# Mutations in a minibinder against a TfoX N-terminal domain-containing protein

The binder covers a surface made largely of loops on a TfoX N-terminal domain-containing protein from Actinomycetes. This surface includes the start of the target chain, a hydrophobic patch rich in methionine, and several lysine and arginine side chains.

Target sequence: MKMPKHTDEDKARFRDLVPEGPGVEVKPMFGSLGAFVNGNMFAGLFSPNIGVKLDPESLEELRGIEGSGPFGPAERPMGGYLSLPATFTDEQATAWVERAREYVATLPPKVKKPKPATKA

Starting binder, 80 residues: SDFYYDGYYVFGVSDIISQLTPLDEFFLEYDEEENLVDVYYFAEDKNGDVYFVGVMRVEPEKVEEAKEEMRRRFIEKVNQ

This is the structural model for those sequences.
């Protein structure tokens, strides 16, 4: 399938919804953006949708909210992710993105070796 | 739509595949419960529009083999 076109407005909003913190990085990917903690993705933008990676119980909770849906390519949605309802306020969306970051931060990191540190 | 490989499948861009350039980067989605990885493959056209090409689901130690297999099948499809 052709991936959706990502606007600068959608990218800016996505960056605003992702909390800053230790090990958190927002990176370009496949013409869009992904948010990573310790090298593991926890949120992504597939305009106009924002998807979050969650533990199974949290996924079932979000799935029960009207307007949630699959995330990623329609032929094979990304497992462990759901799209946030378009009707969420920024506050609601941020809360779910933070919940995703907290969950993914518990997973084994994909970060290889630390970069040389420039101490404060 | 075009073919499936060992519990995985490459989705249909076959009609335009010769106009696409595969991306070097794959997206990896780890399934912690099953200890498996979905390896997503993408390509772009001359306008920079991105296309989902296919996915393989493999054990983590087979991720690089999966990438090589998808690259090889892409080339085979282009040459058909």

All structures and outcomes here are computed predictions, not laboratory measurements. Each candidate is made from, and compared with, the parent sequence, meaning the best design so far. Mutations are always in the binder.

## Asp38→Asn and Val50→Ala

When these mutations enter the binder, predicted affinity falls. On strand 3, Asn38 only grazes target Arg76, with which Asp38 forms a salt bridge. On strand 4, Ala50 keeps the backbone hydrogen bond to target Met3 but no longer reaches target Phe30. Either loss could contribute.

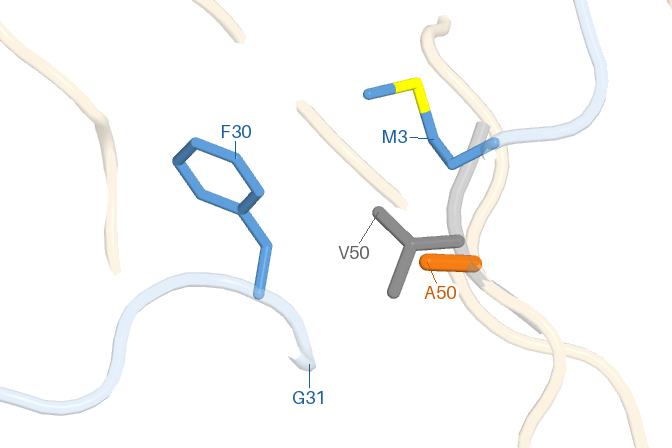
Val50→Ala is shown near target Met3, Phe30 and Gly31, with the old side chain gray, the new one orange and target residues blue. Throughout, dashed lines are the polar contacts of just the one model drawn; the discussion ignores those that don't recur across predictions.

## Asp49→Trp

The binder bearing Asp49→Trp is predicted to engage the target far less tightly than the parent sequence. This strand 4 position trades a salt bridge with target Lys2 for packing against target Lys2, Met3 and Pro4, and the binder shifts. Added bulk seems a poor substitute for the charge pair.

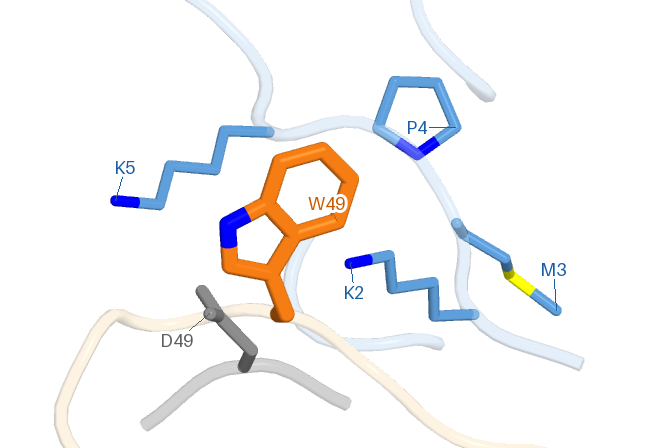
Asp49→Trp is shown with target Lys2, Met3, Pro4 and Lys5.

## Tyr51→Asp

Tyr51→Asp is flagged for a large predicted affinity loss. Tyr51, on strand 4, lies against target Lys2, whereas the mutant has no reliable placement on the target. Aspartate could complement lysine's charge, but probably cannot replace the ring's packing surface.

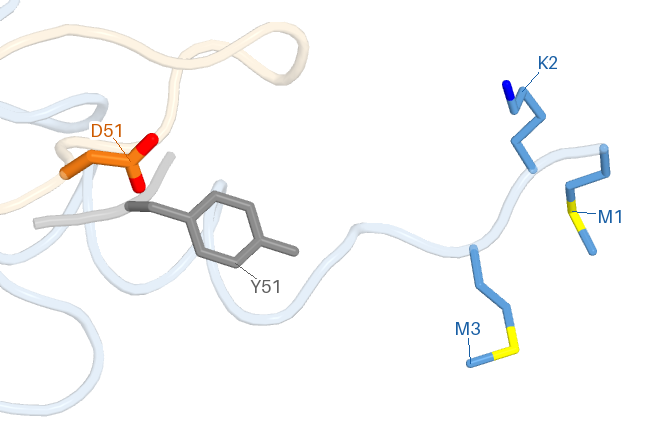
Tyr51→Asp is shown with target Met1, Lys2 and Met3.

## Glu25→Leu and Phe42→Gln

This pair appears to impair modelled binding severely. In the parent sequence, loop residue Glu25 and strand 3 residue Phe42 both meet target Phe30, and Phe42 also touches target Met3. The candidate's binding mode is uncertain. Polar glutamine may suit this hydrophobic patch poorly, although its effect is not isolated.

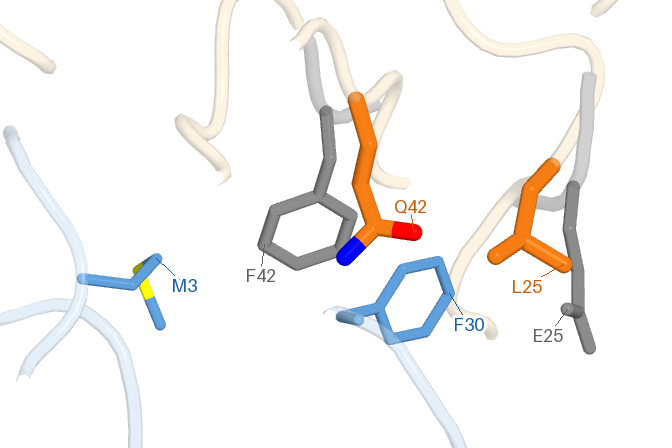
Glu25→Leu and Phe42→Gln are overlaid on the parent pose beside target Met3 and Phe30.

## Asp38→Asn

For target binding, Asp38→Asn alone is expected to make the binder inferior to the parent sequence. The neutral amide gives up the salt bridge to target Arg76 and finds no lasting contact. Binder Asp6 pairs with that arginine instead, apparently without making up the loss.

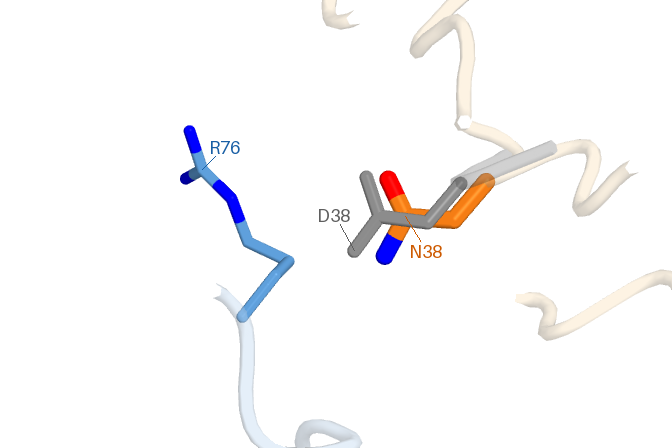
Asp38→Asn is shown with target Arg76.

## Tyr40→Val and Tyr51→Leu

This double mutant is classified as strongly affinity-reducing in the predictions. Tyr40, on strand 3, rests against target Pro73, Arg76 and Met78 and hydrogen-bonds to the target backbone at Arg76 and Pro77. Valine lacks that reach and hydroxyl, while Leu51 removes the ring beside target Lys2. No dependable complex emerges, and either change could be responsible.

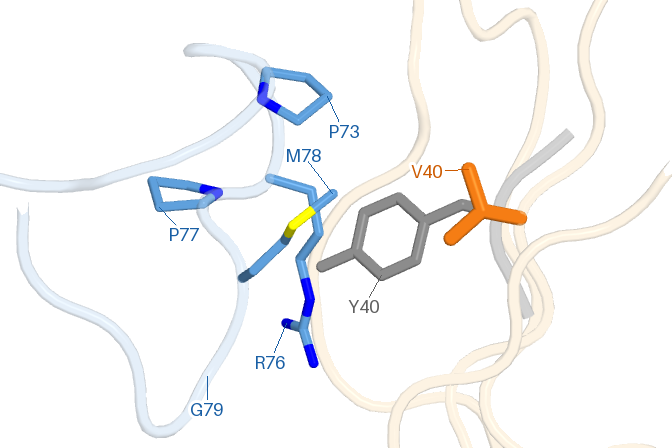
Tyr40→Val is overlaid on the parent pose near target Pro73, Arg76, Pro77 and Met78.

## Tyr30→Gln and Asp38→Trp

With these mutations in place, computed affinity drops. On strand 2, Gln30 loses tyrosine's packing against target Lys110 and the backbone hydrogen bond to target Lys53. Trp38 touches target Arg76 without pairing with its charge, and binder Tyr40 loses its hydrogen bonds to the target backbone.

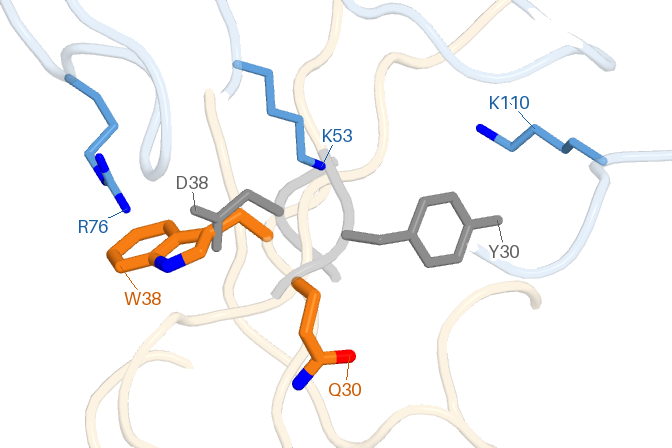
Tyr30→Gln and Asp38→Trp are shown with target Lys53, Arg76 and Lys110.

## Ser18→Gly and Ile75→Glu

The binder carrying this pair is predicted to bind about as tightly as the parent sequence, which is retained. Binder positions 18, in a loop, and 75, in the helix, make no persistent target contact before or after, consistent with the neutral result.

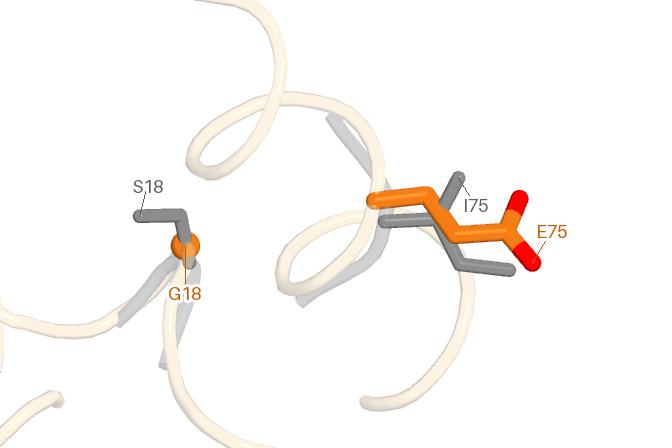
Ser18→Gly and Ile75→Glu are shown with no target residue close enough to draw.

## Tyr40→Gln and Phe42→Leu

These mutations signal a large loss of predicted affinity. They remove two strand 3 rings, one meeting the target loop around Arg76 and the other target Met3 and Phe30. The candidate cannot be placed with confidence, suggesting that at least one ring matters.

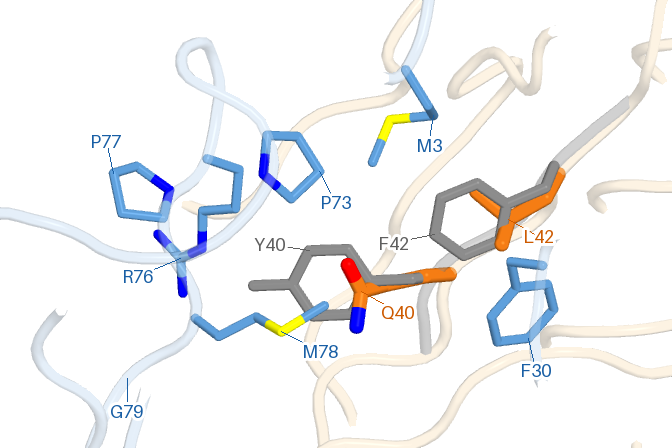
Tyr40→Gln and Phe42→Leu are overlaid on the parent pose near target Met3, Phe30, Pro73, Arg76 and Met78.

## Gly7→Asp and Val10→Asp

Together these mutations appear to improve modelled binding, and both are carried forward. Neither position 7, on strand 1, nor loop position 10 holds a stable target contact before or after. Elsewhere, binder Asp6 gains a salt bridge to target Arg76 and binder Tyr51 reaches target Met1, while binder Tyr40 loses contacts. Extra negative charge may suit this basic surface, but direct contacts do not explain the gain.

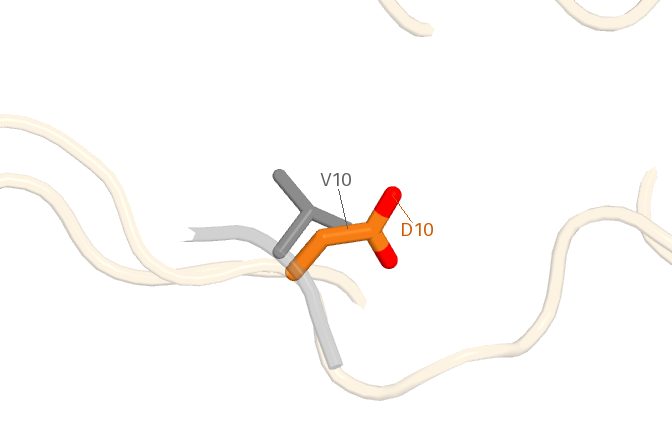
Val10→Asp is shown with no target residue close enough to draw.

## Tyr30→Arg

In predicted binding, Tyr30→Arg leaves the binder inferior to the new parent sequence. The backbone hydrogen bond to target Lys53 survives, but packing against target Lys110 disappears. A ring plausibly lies along that lysine more comfortably than another positive side chain does.

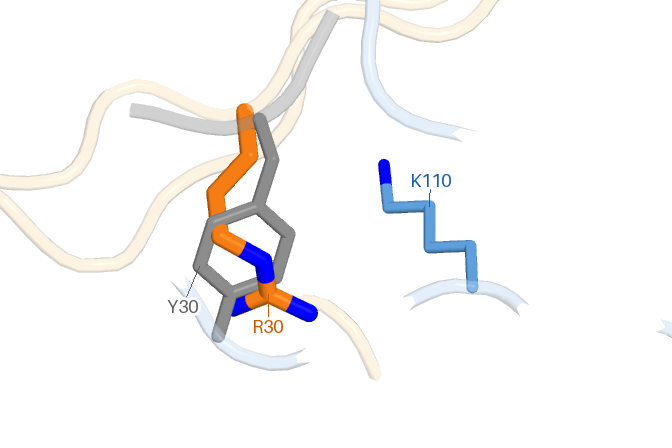
Tyr30→Arg is shown with target Lys110.

## Glu29→Arg and Glu32→Arg

The prediction classes this candidate as sharply affinity-reducing. Glu29, on strand 2, forms a salt bridge with target Lys53 and a hydrogen bond with target Tyr81, while loop residue Glu32 pairs with target Lys110. Reversing both charges leaves no convincing pose, probably through repulsion by these lysines.

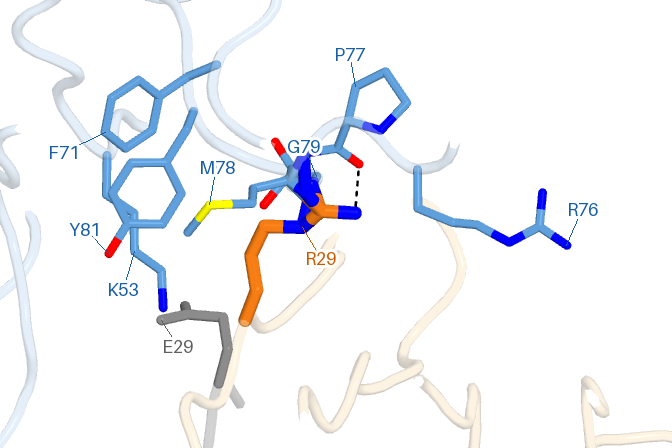
Glu29→Arg is shown with target residues including Lys53, Gly79 and Tyr81.

## Phe11→Glu and Phe27→Met

When both phenylalanines are replaced, predicted affinity declines. Loop residue Phe11 contacts target Met1 and Pro73, whereas Glu11 holds neither. On strand 2, Phe27 nestles among target Met29, Phe30, Phe36, Met41 and Met78; of these, Met27 retains only Phe30 and Met78. Lost hydrophobic packing at either site may account for the decline.

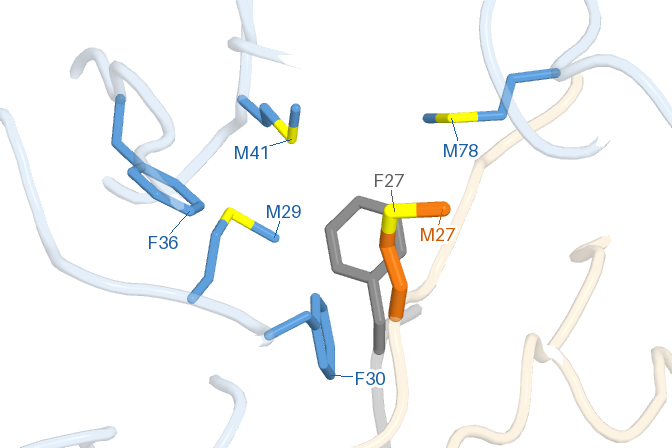
Phe27→Met is shown with target Met29, Phe30, Phe36, Met41 and Met78.

## Phe11→Glu and Val50→Ala

The binder bearing these mutations is expected to bind much less tightly than the parent sequence. Glu11 again loses the contacts with target Met1 and Pro73, although Ala50 keeps valine's partners, target Met3 and Phe30. The binder shifts and its Asp10 lies near target Glu75, a possible source of repulsion.

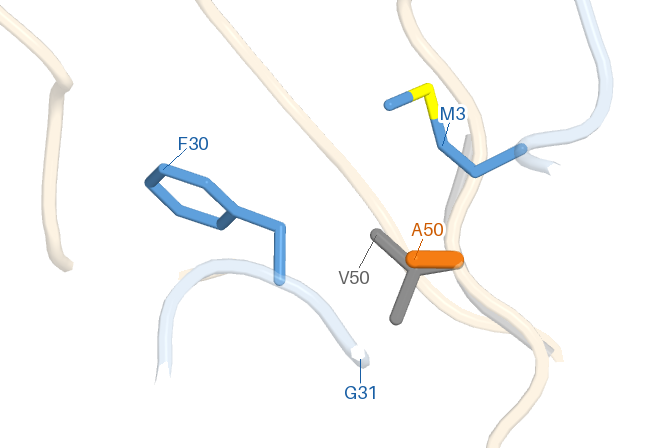
Val50→Ala is shown with target Met3, Phe30 and Gly31.

## Tyr9→Glu and Gln19→Glu

This pair is flagged for a steep loss of computed affinity. Neither position 9, on strand 1, nor loop position 19 steadily touches the target in either design. Binder Glu33 loses its contact with target Pro56, but that hardly explains so large an effect.

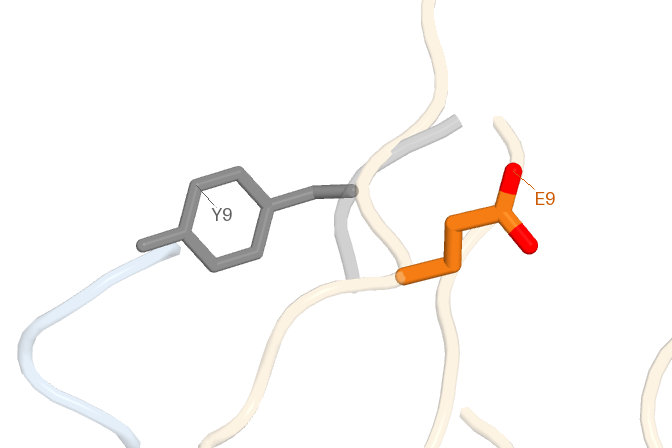
Tyr9→Glu is shown with the old binder overlaid on the new pose and no target residue close enough to draw.

## Asp6→Trp and Phe27→Ile

These mutations appear to weaken predicted binding greatly. Trp6 removes the strand 1 charge that pairs with target Arg76, and Ile27 removes the ring from the target's methionine-rich patch. With no trustworthy pose and two changes at once, their contributions remain unresolved.

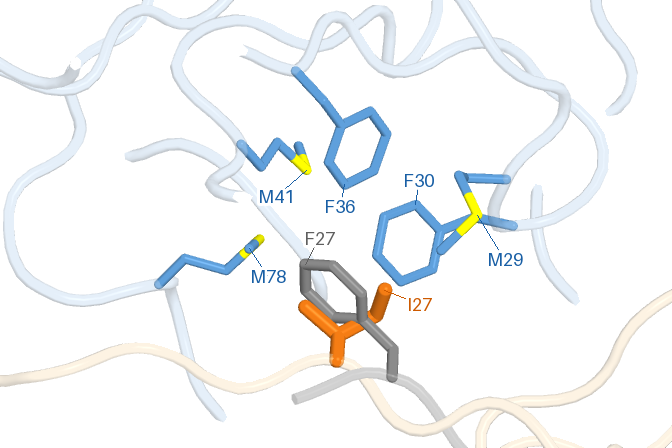
Phe27→Ile is shown with target Met29, Phe30, Phe36, Met41 and Met78.

## Tyr40→Arg and Phe52→Ile

For binding, this candidate is predicted to be far inferior to the parent sequence. There, Tyr40 only brushes target Arg76 and Met78, while Phe52, on strand 4, contacts target Met1, Met3, Phe46 and Pro73. The mutant complex is poorly defined, perhaps through repulsion by target Arg76, lost aromatic packing, or both.

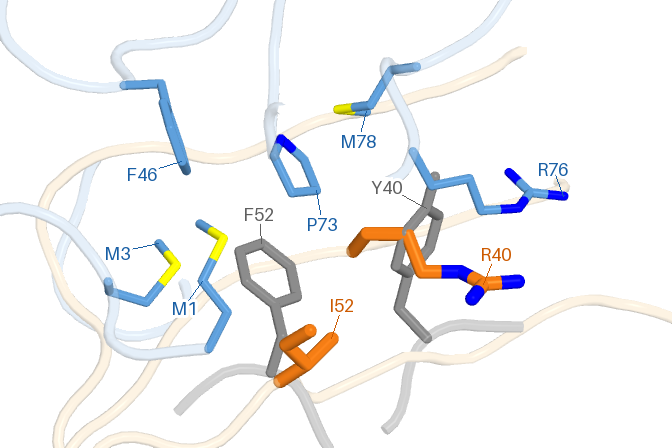
Tyr40→Arg and Phe52→Ile are overlaid on the parent pose near target Met1, Met3, Phe46, Pro73, Arg76 and Met78.

## Glu29→Asn

Glu29→Asn is predicted to be affinity-enhancing and is carried forward. A hydrogen bond replaces the salt bridge to target Lys53, and Asn29 also bonds to the backbone of target Gly79 while staying against target Tyr81. Binder Tyr40 regains its hydrogen bonds to the target backbone, although binder Asp38 loses its salt bridge. The shorter amide, both donor and acceptor, seems to fit this site better.

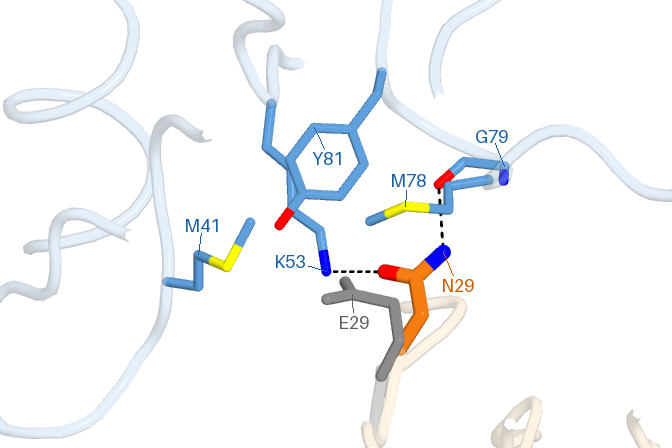
Glu29→Asn is shown with target Met41, Lys53, Met78, Gly79 and Tyr81.

## Leu28→Glu and Glu33→Phe

When these mutations are added, predicted affinity rises, and both are kept. On strand 2, Glu28 forms a salt bridge with target Lys110, where leucine has no regular partner. Loop residue Phe33 meets target Pro56 as glutamate does, but offers a nonpolar face. Binder Glu32 also gains a hydrogen bond to target Tyr103. Neither mutation can be credited alone.

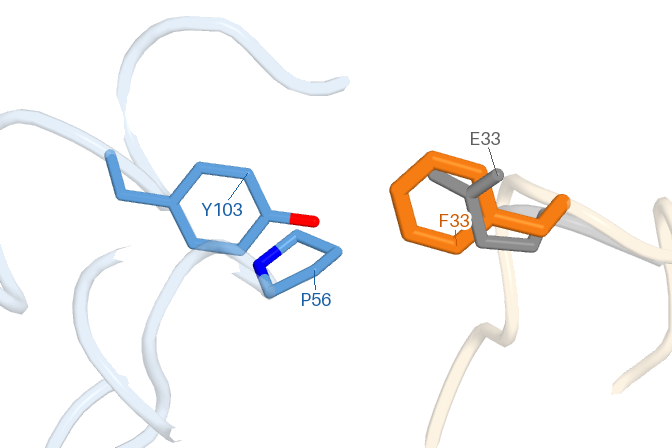
Glu33→Phe is shown with target Pro56 and Tyr103.

## The resulting design and the target's preferences

The best design combines Gly7→Asp, Val10→Asp, Leu28→Glu, Glu29→Asn and Glu33→Phe. Its predicted binding is far better than the starting binder's, and its interface is modelled with confidence.

Final sequence: SDFYYDDYYDFGVSDIISQLTPLDEFFENYDEFENLVDVYYFAEDKNGDVYFVGVMRVEPEKVEEAKEEMRRRFIEKVNQ

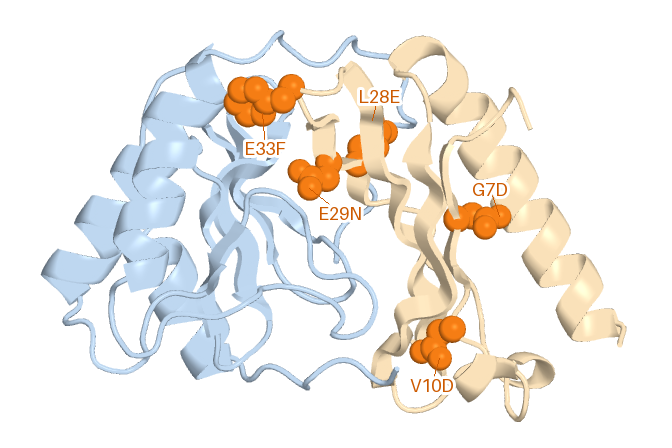
The final complex is shown with the target pale blue, the binder pale orange and side chains that differ from the start as orange spheres.

The predictions favor an aromatic binder face: Phe27 and Phe42 around target Phe30, Tyr40 against the target's Arg76 loop, and Tyr51 and Phe52 along its N terminus, where binder Val50 and Phe52 make backbone hydrogen bonds. Apart from Tyr51, the evidence for these rings comes from paired mutations. Tyrosine is also preferred at binder position 30.

Around this face, the predictions favor acidic binder residues near target lysines, with Asp49 at Lys2 and probably Glu28 at Lys110. Binder position 29 does best with a short amide linking target Lys53 and Gly79. Aspartate outperforms asparagine at binder position 38, though its salt bridge does not persist. The changes to avoid are replacing interface rings with smaller or polar groups, placing arginine near the target's positive side chains, and trading a salt bridge for bulk.